Substitutions in an antibody Fv against TsaE

The target was the tRNA threonylcarbamoyladenosine biosynthesis protein TsaE: MEIRFMLDGIQEAARQFWQAGDGAKVFAFHGAMGAGKTTFIHALCAVKGVTSTVGSPTFSIINEYVWPGGSMFHIDLYRLKGEEEAIQAGVEDCLYSGNICLVEWPERAEGIFPDGTVPVFISAIDPQTRVLRIGDK

The starting heavy chain (HC) and light chain (LC) variable domains were: VH: EVKLVESGGGLVQPGGSLTLSCATSGFTSEYDRDYWVRQTPEKRLEWVAYIRIYKGRKYYSDAVKGRFTISRDNAKNTLFLQMSRLKSEDTAVYYCARYENNALTYWGQGTSVTVSS VL: DVVMTQTPLSLPVSLGDQASISCRSSQSPLGILSFRNVHWYLQKPGQSPKLLIYKVSNRYSGVPDRFSGSGSGTDFTLKISRVEAEDLGVYFCSQRLQPPSLTFGGGTKLEIK

Co-folded model of the target and the binder:
Amino acid sequence: MEIRFMLDGIQEAARQFWQAGDGAKVFAFHGAMGAGKTTFIHALCAVKGVTSTVGSPTFSIINEYVWPGGSMFHIDLYRLKGEEEAIQAGVEDCLYSGNICLVEWPERAEGIFPDGTVPVFISAIDPQTRVLRIGDK
Amino acid sequence: EVKLVESGGGLVQPGGSLTLSCATSGFTSEYDRDYWVRQTPEKRLEWVAYIRIYKGRKYYSDAVKGRFTISRDNAKNTLFLQMSRLKSEDTAVYYCARYENNALTYWGQGTSVTVSS
Amino acid sequence: DVVMTQTPLSLPVSLGDQASISCRSSQSPLGILSFRNVHWYLQKPGQSPKLLIYKVSNRYSGVPDRFSGSGSGTDFTLKISRVEAEDLGVYFCSQRLQPPSLTFGGGTKLEIK
Repeated sequence: MEIRFMLDGIQEAARQFWQAGDGAKVFAFHGAMGAGKTTFIHALCAVKGVTSTVGSPTFSIINEYVWPGGSMFHIDLYRLKGEEEAIQAGVEDCLYSGNICLVEWPERAEGIFPDGTVPVFISAIDPQTRVLRIGDK
Repeated sequence: EVKLVESGGGLVQPGGSLTLSCATSGFTSEYDRDYWVRQTPEKRLEWVAYIRIYKGRKYYSDAVKGRFTISRDNAKNTLFLQMSRLKSEDTAVYYCARYENNALTYWGQGTSVTVSS
Repeated sequence: DVVMTQTPLSLPVSLGDQASISCRSSQSPLGILSFRNVHWYLQKPGQSPKLLIYKVSNRYSGVPDRFSGSGSGTDFTLKISRVEAEDLGVYFCSQRLQPPSLTFGGGTKLEIK
């Protein structure tokens, strides 16, 4: 499934994402630095009714948010060196908790993901337009 | 309902080996993990090892690392603990348990292991 | 190493009394990770442990409402509003602060008198 959006359409794109991903828990976000992964994840959290700020000026591997369905985790693996470091940080416990997990840089710890993990690919078509591809082809 | 039934406990001499089994039944999710937890004669509870059911990733406490091996036969829904180089400190009742929803939700009845000369 | 300290070690009560059991963690979780919260188990005489309270304050299925859990940070409490004979046994708290490790408290024996 494919979703195209510009920044002013990001909330509607996030709503479409949640409709398409219904039933899935773990989403692995792929894309180059600056492709908009973190910005889109913030929009995903906002649509679910999370009011906390996502992301921090200080490095944070795991951010936990509360919404009516339970907990939601935003996980950024960029600075980790592998699976063992991710496990020690509690990432694997999040991924297998039954809560929604939105994961950036999944390639840093590929072996820890549940089989039901949905890959999400974000890329820029031009400076203002992004394309999301949800799931394998 | 998840059920777990341990077997294979007994008396063994120091340095000996023993394999415990745990028959599991009921629903299994890829999000679940199976534990071995032991209760010492002093009644303390200690985690021993756990395994991710589908991915098979294994974890061990420092007390048993290098001596014990956890494994699971998913076709038979059977959890194993192979114990080697047993010490008197390994004397305990060994429970298998299902970790579900962030807690050890289901426990077996336990099997007794005594390591004594 | 994470240590969970339970107090008291033994808690004699009369039937109908309120009971309170404390569990203290040697380390604070980095506060927002819900899976690192405290859980409580009851081991009745001659039985295996059974889940009683999960995630600090949630009663497991079939657990009477006279059981309540509370706490945050490093300090957690299990309360029984009116002790009944079936509540006798050993209570354990647990927490996962340093994955992959799982830590149990030393236990509190609830007994009559």

The site combined acidic residues (E64, E83, E92, D93, D115) with nonpolar and aromatic ones (I62, I87, Y96, P114), spread across helices, strands and loops. Antibody residues are marked HC or LC and numbered sequentially along each chain; unmarked residues belong to the target. All structures and binding effects here are model predictions, and experiments might show otherwise.

Round 1 tried LC G31→S/I32→P in CDR-L1. The glycine had no stable contact, and the isoleucine grazed E64. With these introduced, predicted affinity held about steady. The serine found no partner and the proline still grazed E64, suggesting a tolerant edge of the interface.

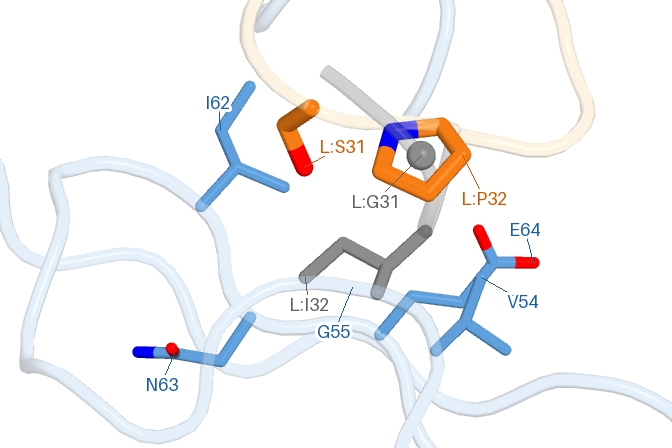
LC G31→S/I32→P near I62, N63 and E64, with old side chains gray, new ones orange and target residues blue. Only one of the repeated predictions is pictured each time, with dashes for its possible hydrogen bonds; the text counts only contacts that most of the models share.

Round 2 made LC Q98→N, shortening a CDR-L3 side chain that had no lasting target contact. Modelled binding was essentially unaffected. The asparagine was equally unengaged. LC L33 left I62 and LC S34 lost its backbone hydrogen bond to E64, apparently at little cost.

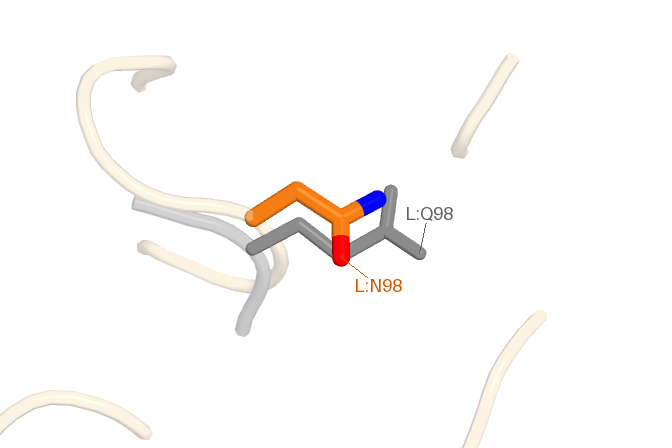
LC Q98→N, with no target residue close enough to draw.

Round 3 revisited the residue grazing E64, with LC I32→L. Predicted affinity stayed about level, so the starting design remained the running best. The leucine rested against G55, probably exchanging one minor contact for another.

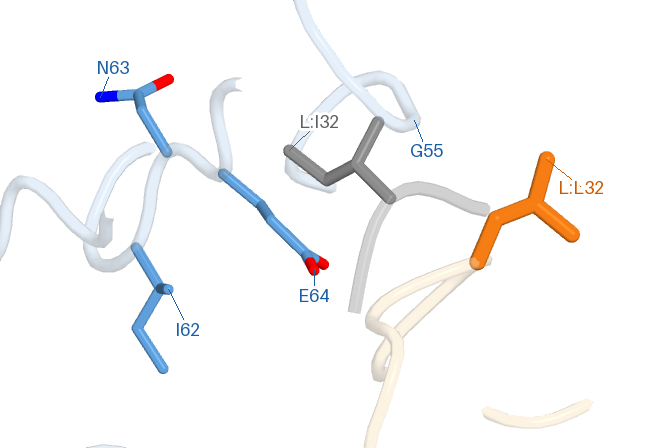
LC I32→L beside G55, I62 and E64.

Round 4 tested HC Y50→V in CDR-H2, where the tyrosine only brushed E92. Binding under this substitution was predicted to be greatly impaired. The valine made no stable contact, although LC L33 gained packing on F73 and LC P99 on D93. Losing so faint a contact hardly explains the result; the ring may have supported neighbouring side chains.

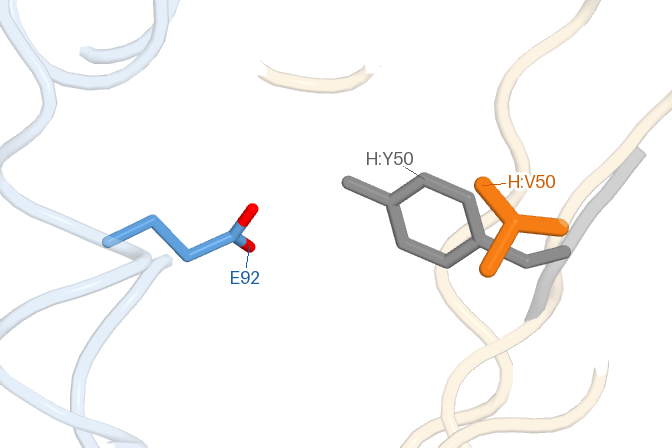
HC Y50→V near E92.

Round 5 made LC L33→R, replacing a leucine that lay against I62. If the binder took this on, the model indicated, its engagement would be impaired. The arginine only skimmed E64, forming no salt bridge. LC I32 moved onto I62 and F73, while LC F35 left G90 and LC R36 lost its hydrogen bond to the A89 backbone. A charge beside this nonpolar patch may have unsettled the loop.

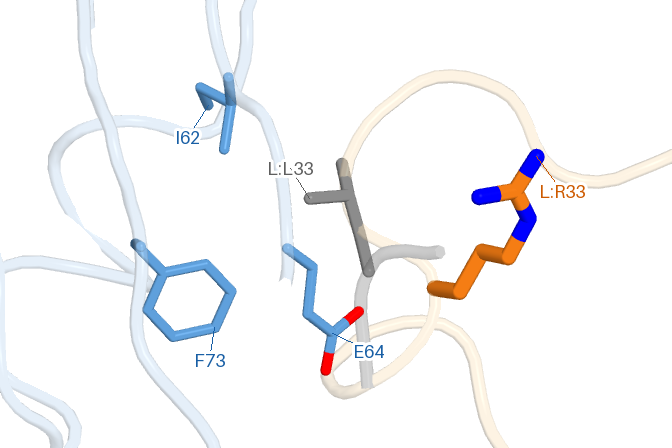
LC L33→R among I62, E64 and F73.

Round 6 combined HC Y31→F/LC L30→P. The CDR-H1 tyrosine sat against Y96 and P114, while the leucine had no steady partner. Computed binding improved, and this became the running best. The phenylalanine kept both contacts and added K25, and the proline met A89. HC R52 gained a salt bridge to E83 and LC R96 one to E92, while HC E30 no longer lay close to the like charge of D115. Shedding a hydroxyl may have suited the nonpolar surroundings, and proline may have stiffened CDR-L1, but their contributions could not be separated.

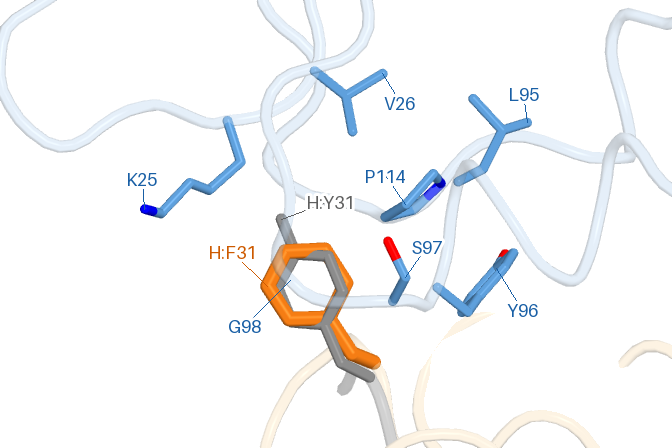
HC Y31→F with K25, Y96 and P114.

Round 7 tried HC R33→F, removing an arginine that lay against E92 and formed salt bridges with E92 and D93. With the phenylalanine introduced, predicted affinity rose, and the design was carried forward as the running best. The ring packed against E92 and Y96, while HC N102 reached S97 and LC F35 reached F73. Salt bridges must repay the cost of stripping water from their charges, and with LC R96 already pairing with both acids, aromatic packing was probably worth more.

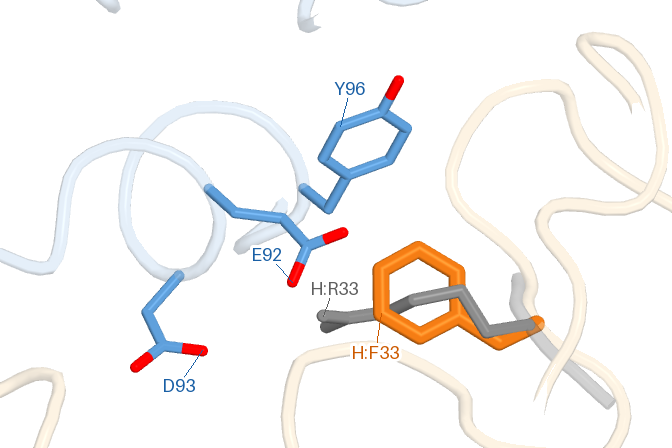
HC R33→F with E92, D93 and Y96.

Round 8 paired HC K55→R/LC R96→T. The lysine rested on D115, and the CDR-L3 arginine formed salt bridges with E92 and D93. Predicted binding was severely impaired. The model could not place the antibody reliably, so no new contacts could be read. Leaving D93 without a positive partner is a plausible cause, though the HC substitution may have contributed.

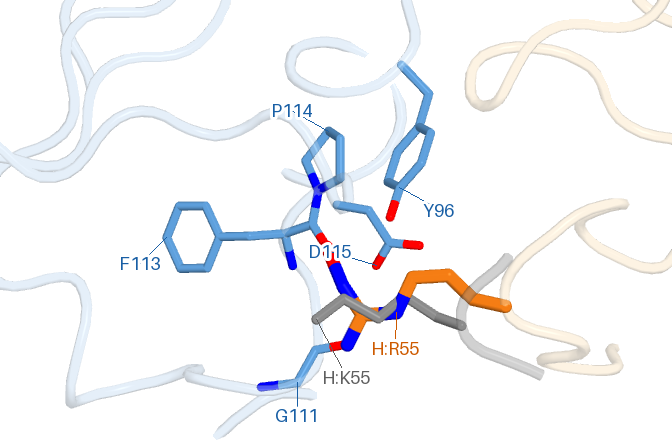
HC K55→R near Y96, P114 and D115.

Round 9 made HC F33→E/Y54→N, replacing rings that packed against E92 and Y96, and against D115, respectively. The model indicated that a binder taking on both would engage far more weakly. No trustworthy bound arrangement emerged. A glutamate facing E92 and D93 would probably be repelled, but the loss of the tyrosine was not tested separately.

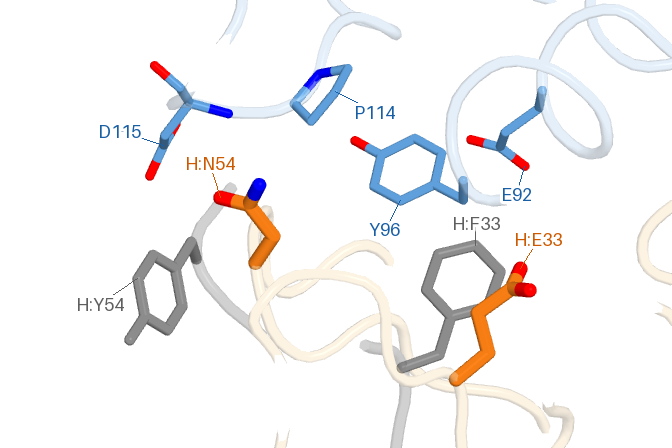
HC F33→E/Y54→N with E92, Y96, P114 and D115.

Round 10 tested HC F31→L/LC L33→K. The phenylalanine touched K25, Y96 and P114, and the LC leucine by then only grazed E64. Modelled binding suffered badly. HC L31 kept Y96 and P114 but missed K25, and the lysine found no partner. HC E30 again approached the like charge of D115, and LC F35 left C94. Either the smaller side chain or the unpaired charge could have been responsible.

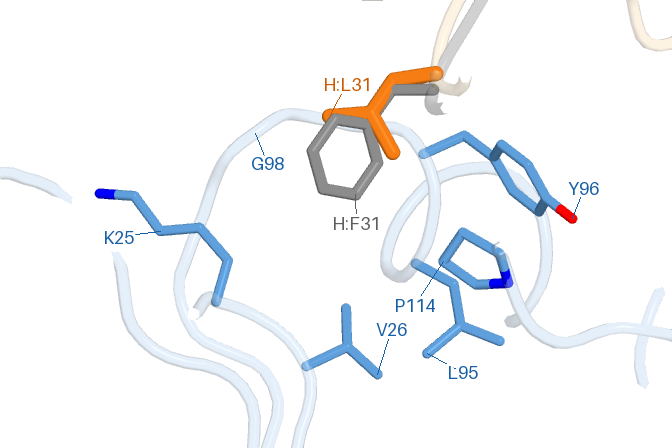
HC F31→L near K25, Y96 and P114.

Round 11 made HC F33→Q alone, again replacing the ring against E92 and Y96. With glutamine in place, computed affinity fell. It barely reached D93, HC Y50 lost its hydrogen bond to E92, and HC E30 and HC F31 slipped off P114. Since even a neutral polar residue fell short, the position seemed to favor the ring's packing itself.

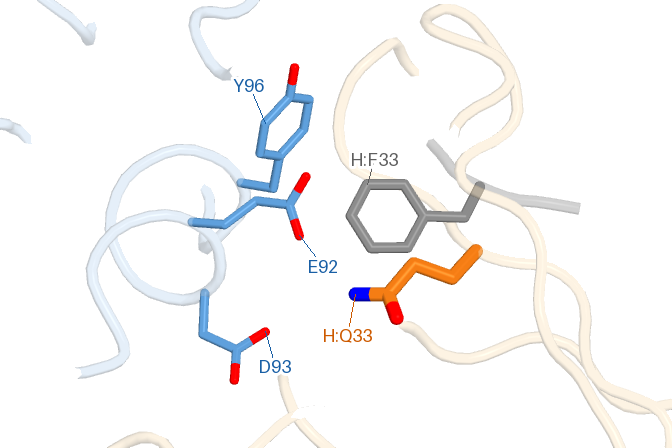
HC F33→Q with E92, D93 and Y96.

Round 12 combined HC R52→F/Y99→R. The CDR-H2 arginine formed salt bridges with E83 and E92, packed on E92, Y96 and I112, and hydrogen-bonded to the G111 backbone; the CDR-H3 tyrosine just brushed D93. Binding under this pair was predicted to be much weaker. The phenylalanine retained only packing on E92 and Y96, and HC Y50 lost its hold on E92. HC R99 paired with D93, and HC R57 took up E92 and G111. These gains probably could not replace the original network, although neither substitution was isolated.

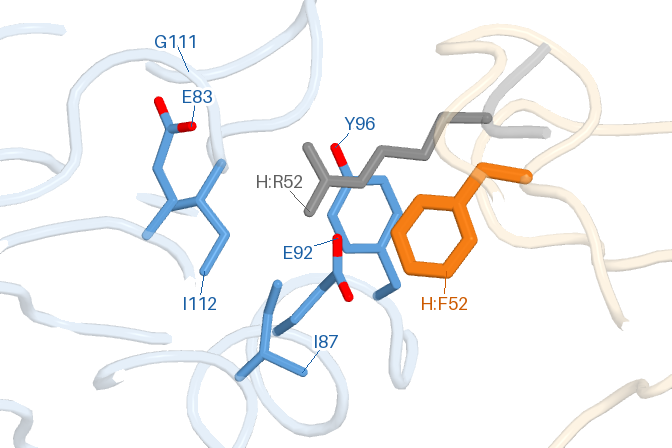
HC R52→F among E83, E92, Y96, G111 and I112.

Round 13 tried HC Y50→G, at a tyrosine that now both packed against E92 and hydrogen-bonded to it. If the binder took this on, its engagement was expected to drop sharply. Glycine made no contact, and HC R52 lost E83, G111 and I112, although HC Y59 picked up a hydrogen bond to E92. Together with the valine result, this suggested that the ring helped organize the surrounding interface.

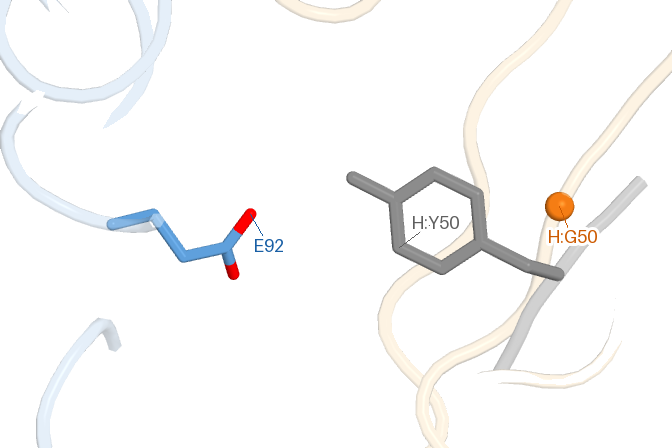
HC Y50→G near E92.

Round 14 made HC F31→I, replacing the ring against K25, Y96 and P114. Predicted binding suffered. Like leucine, isoleucine kept Y96 and P114 but missed K25, and HC E30 lost its packing on P114. Nonpolar character alone seemed insufficient without the reach and flat face of a ring.

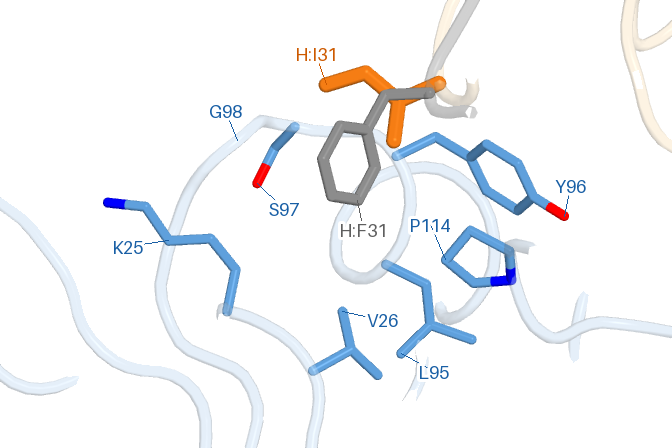
HC F31→I near K25, Y96 and P114.

Round 15 paired HC N101→Q/LC F35→Y. The asparagine skimmed Y96, S97 and G98, and the phenylalanine lay against F73, G90, D93 and C94. With both introduced, predicted affinity held roughly steady, leaving the running best unchanged. The glutamine packed on S97, but the tyrosine had no stable contact and LC S34 lost its hydrogen bonds to E64. LC I32 settled on E64 and LC L33 on F73 and D93, so a rearranged loop may have compensated.

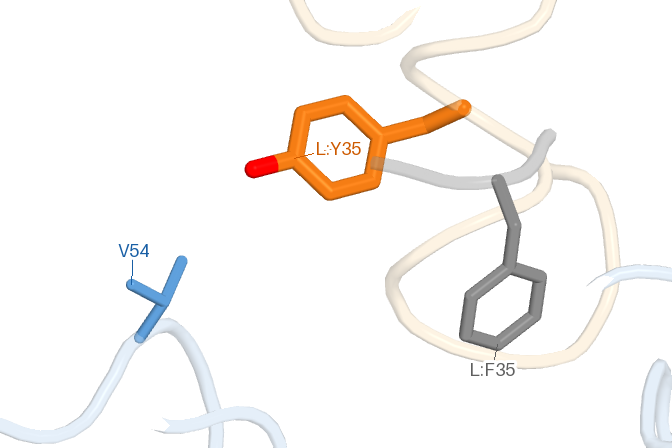
LC F35→Y near V54, with the old binder laid onto the new pose.

The overall best was the round 7 design, carrying HC Y31→F/HC R33→F/LC L30→P. It had a confidently modelled interface and was predicted to bind far better than the start. Its sequence was: VH: EVKLVESGGGLVQPGGSLTLSCATSGFTSEFDFDYWVRQTPEKRLEWVAYIRIYKGRKYYSDAVKGRFTISRDNAKNTLFLQMSRLKSEDTAVYYCARYENNALTYWGQGTSVTVSS VL: DVVMTQTPLSLPVSLGDQASISCRSSQSPPGILSFRNVHWYLQKPGQSPKLLIYKVSNRYSGVPDRFSGSGSGTDFTLKISRVEAEDLGVYFCSQRLQPPSLTFGGGTKLEIK

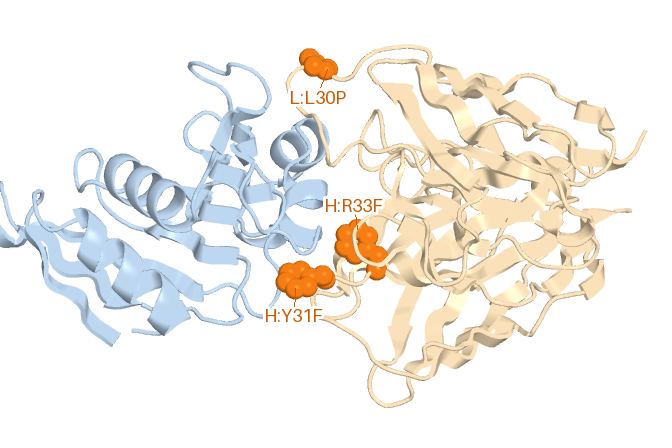
The final complex, with the target pale blue, the binder pale orange and side chains that differ from the start as orange spheres.

For this target, the predictions favored aromatic packing around Y96 and E92, flanked by well-placed positive charges. They preferred phenylalanine at HC 31, spanning K25, Y96 and P114, phenylalanine at HC 33, against E92 and Y96, and tyrosine at HC 50, beside E92. They also favored keeping HC R52 for E83 and E92 and LC R96 for E92 and D93, although both were replaced only in paired substitutions; LC P30 likewise was never tested alone. LC 31, 32 and 98 tolerated the changes tried. The predictions argued against aliphatic residues at HC 31, polar or charged ones at HC 33, small ones at HC 50, and positive charge at LC 33. Acidic as the site was, a salt bridge was not always the preferred way to meet it.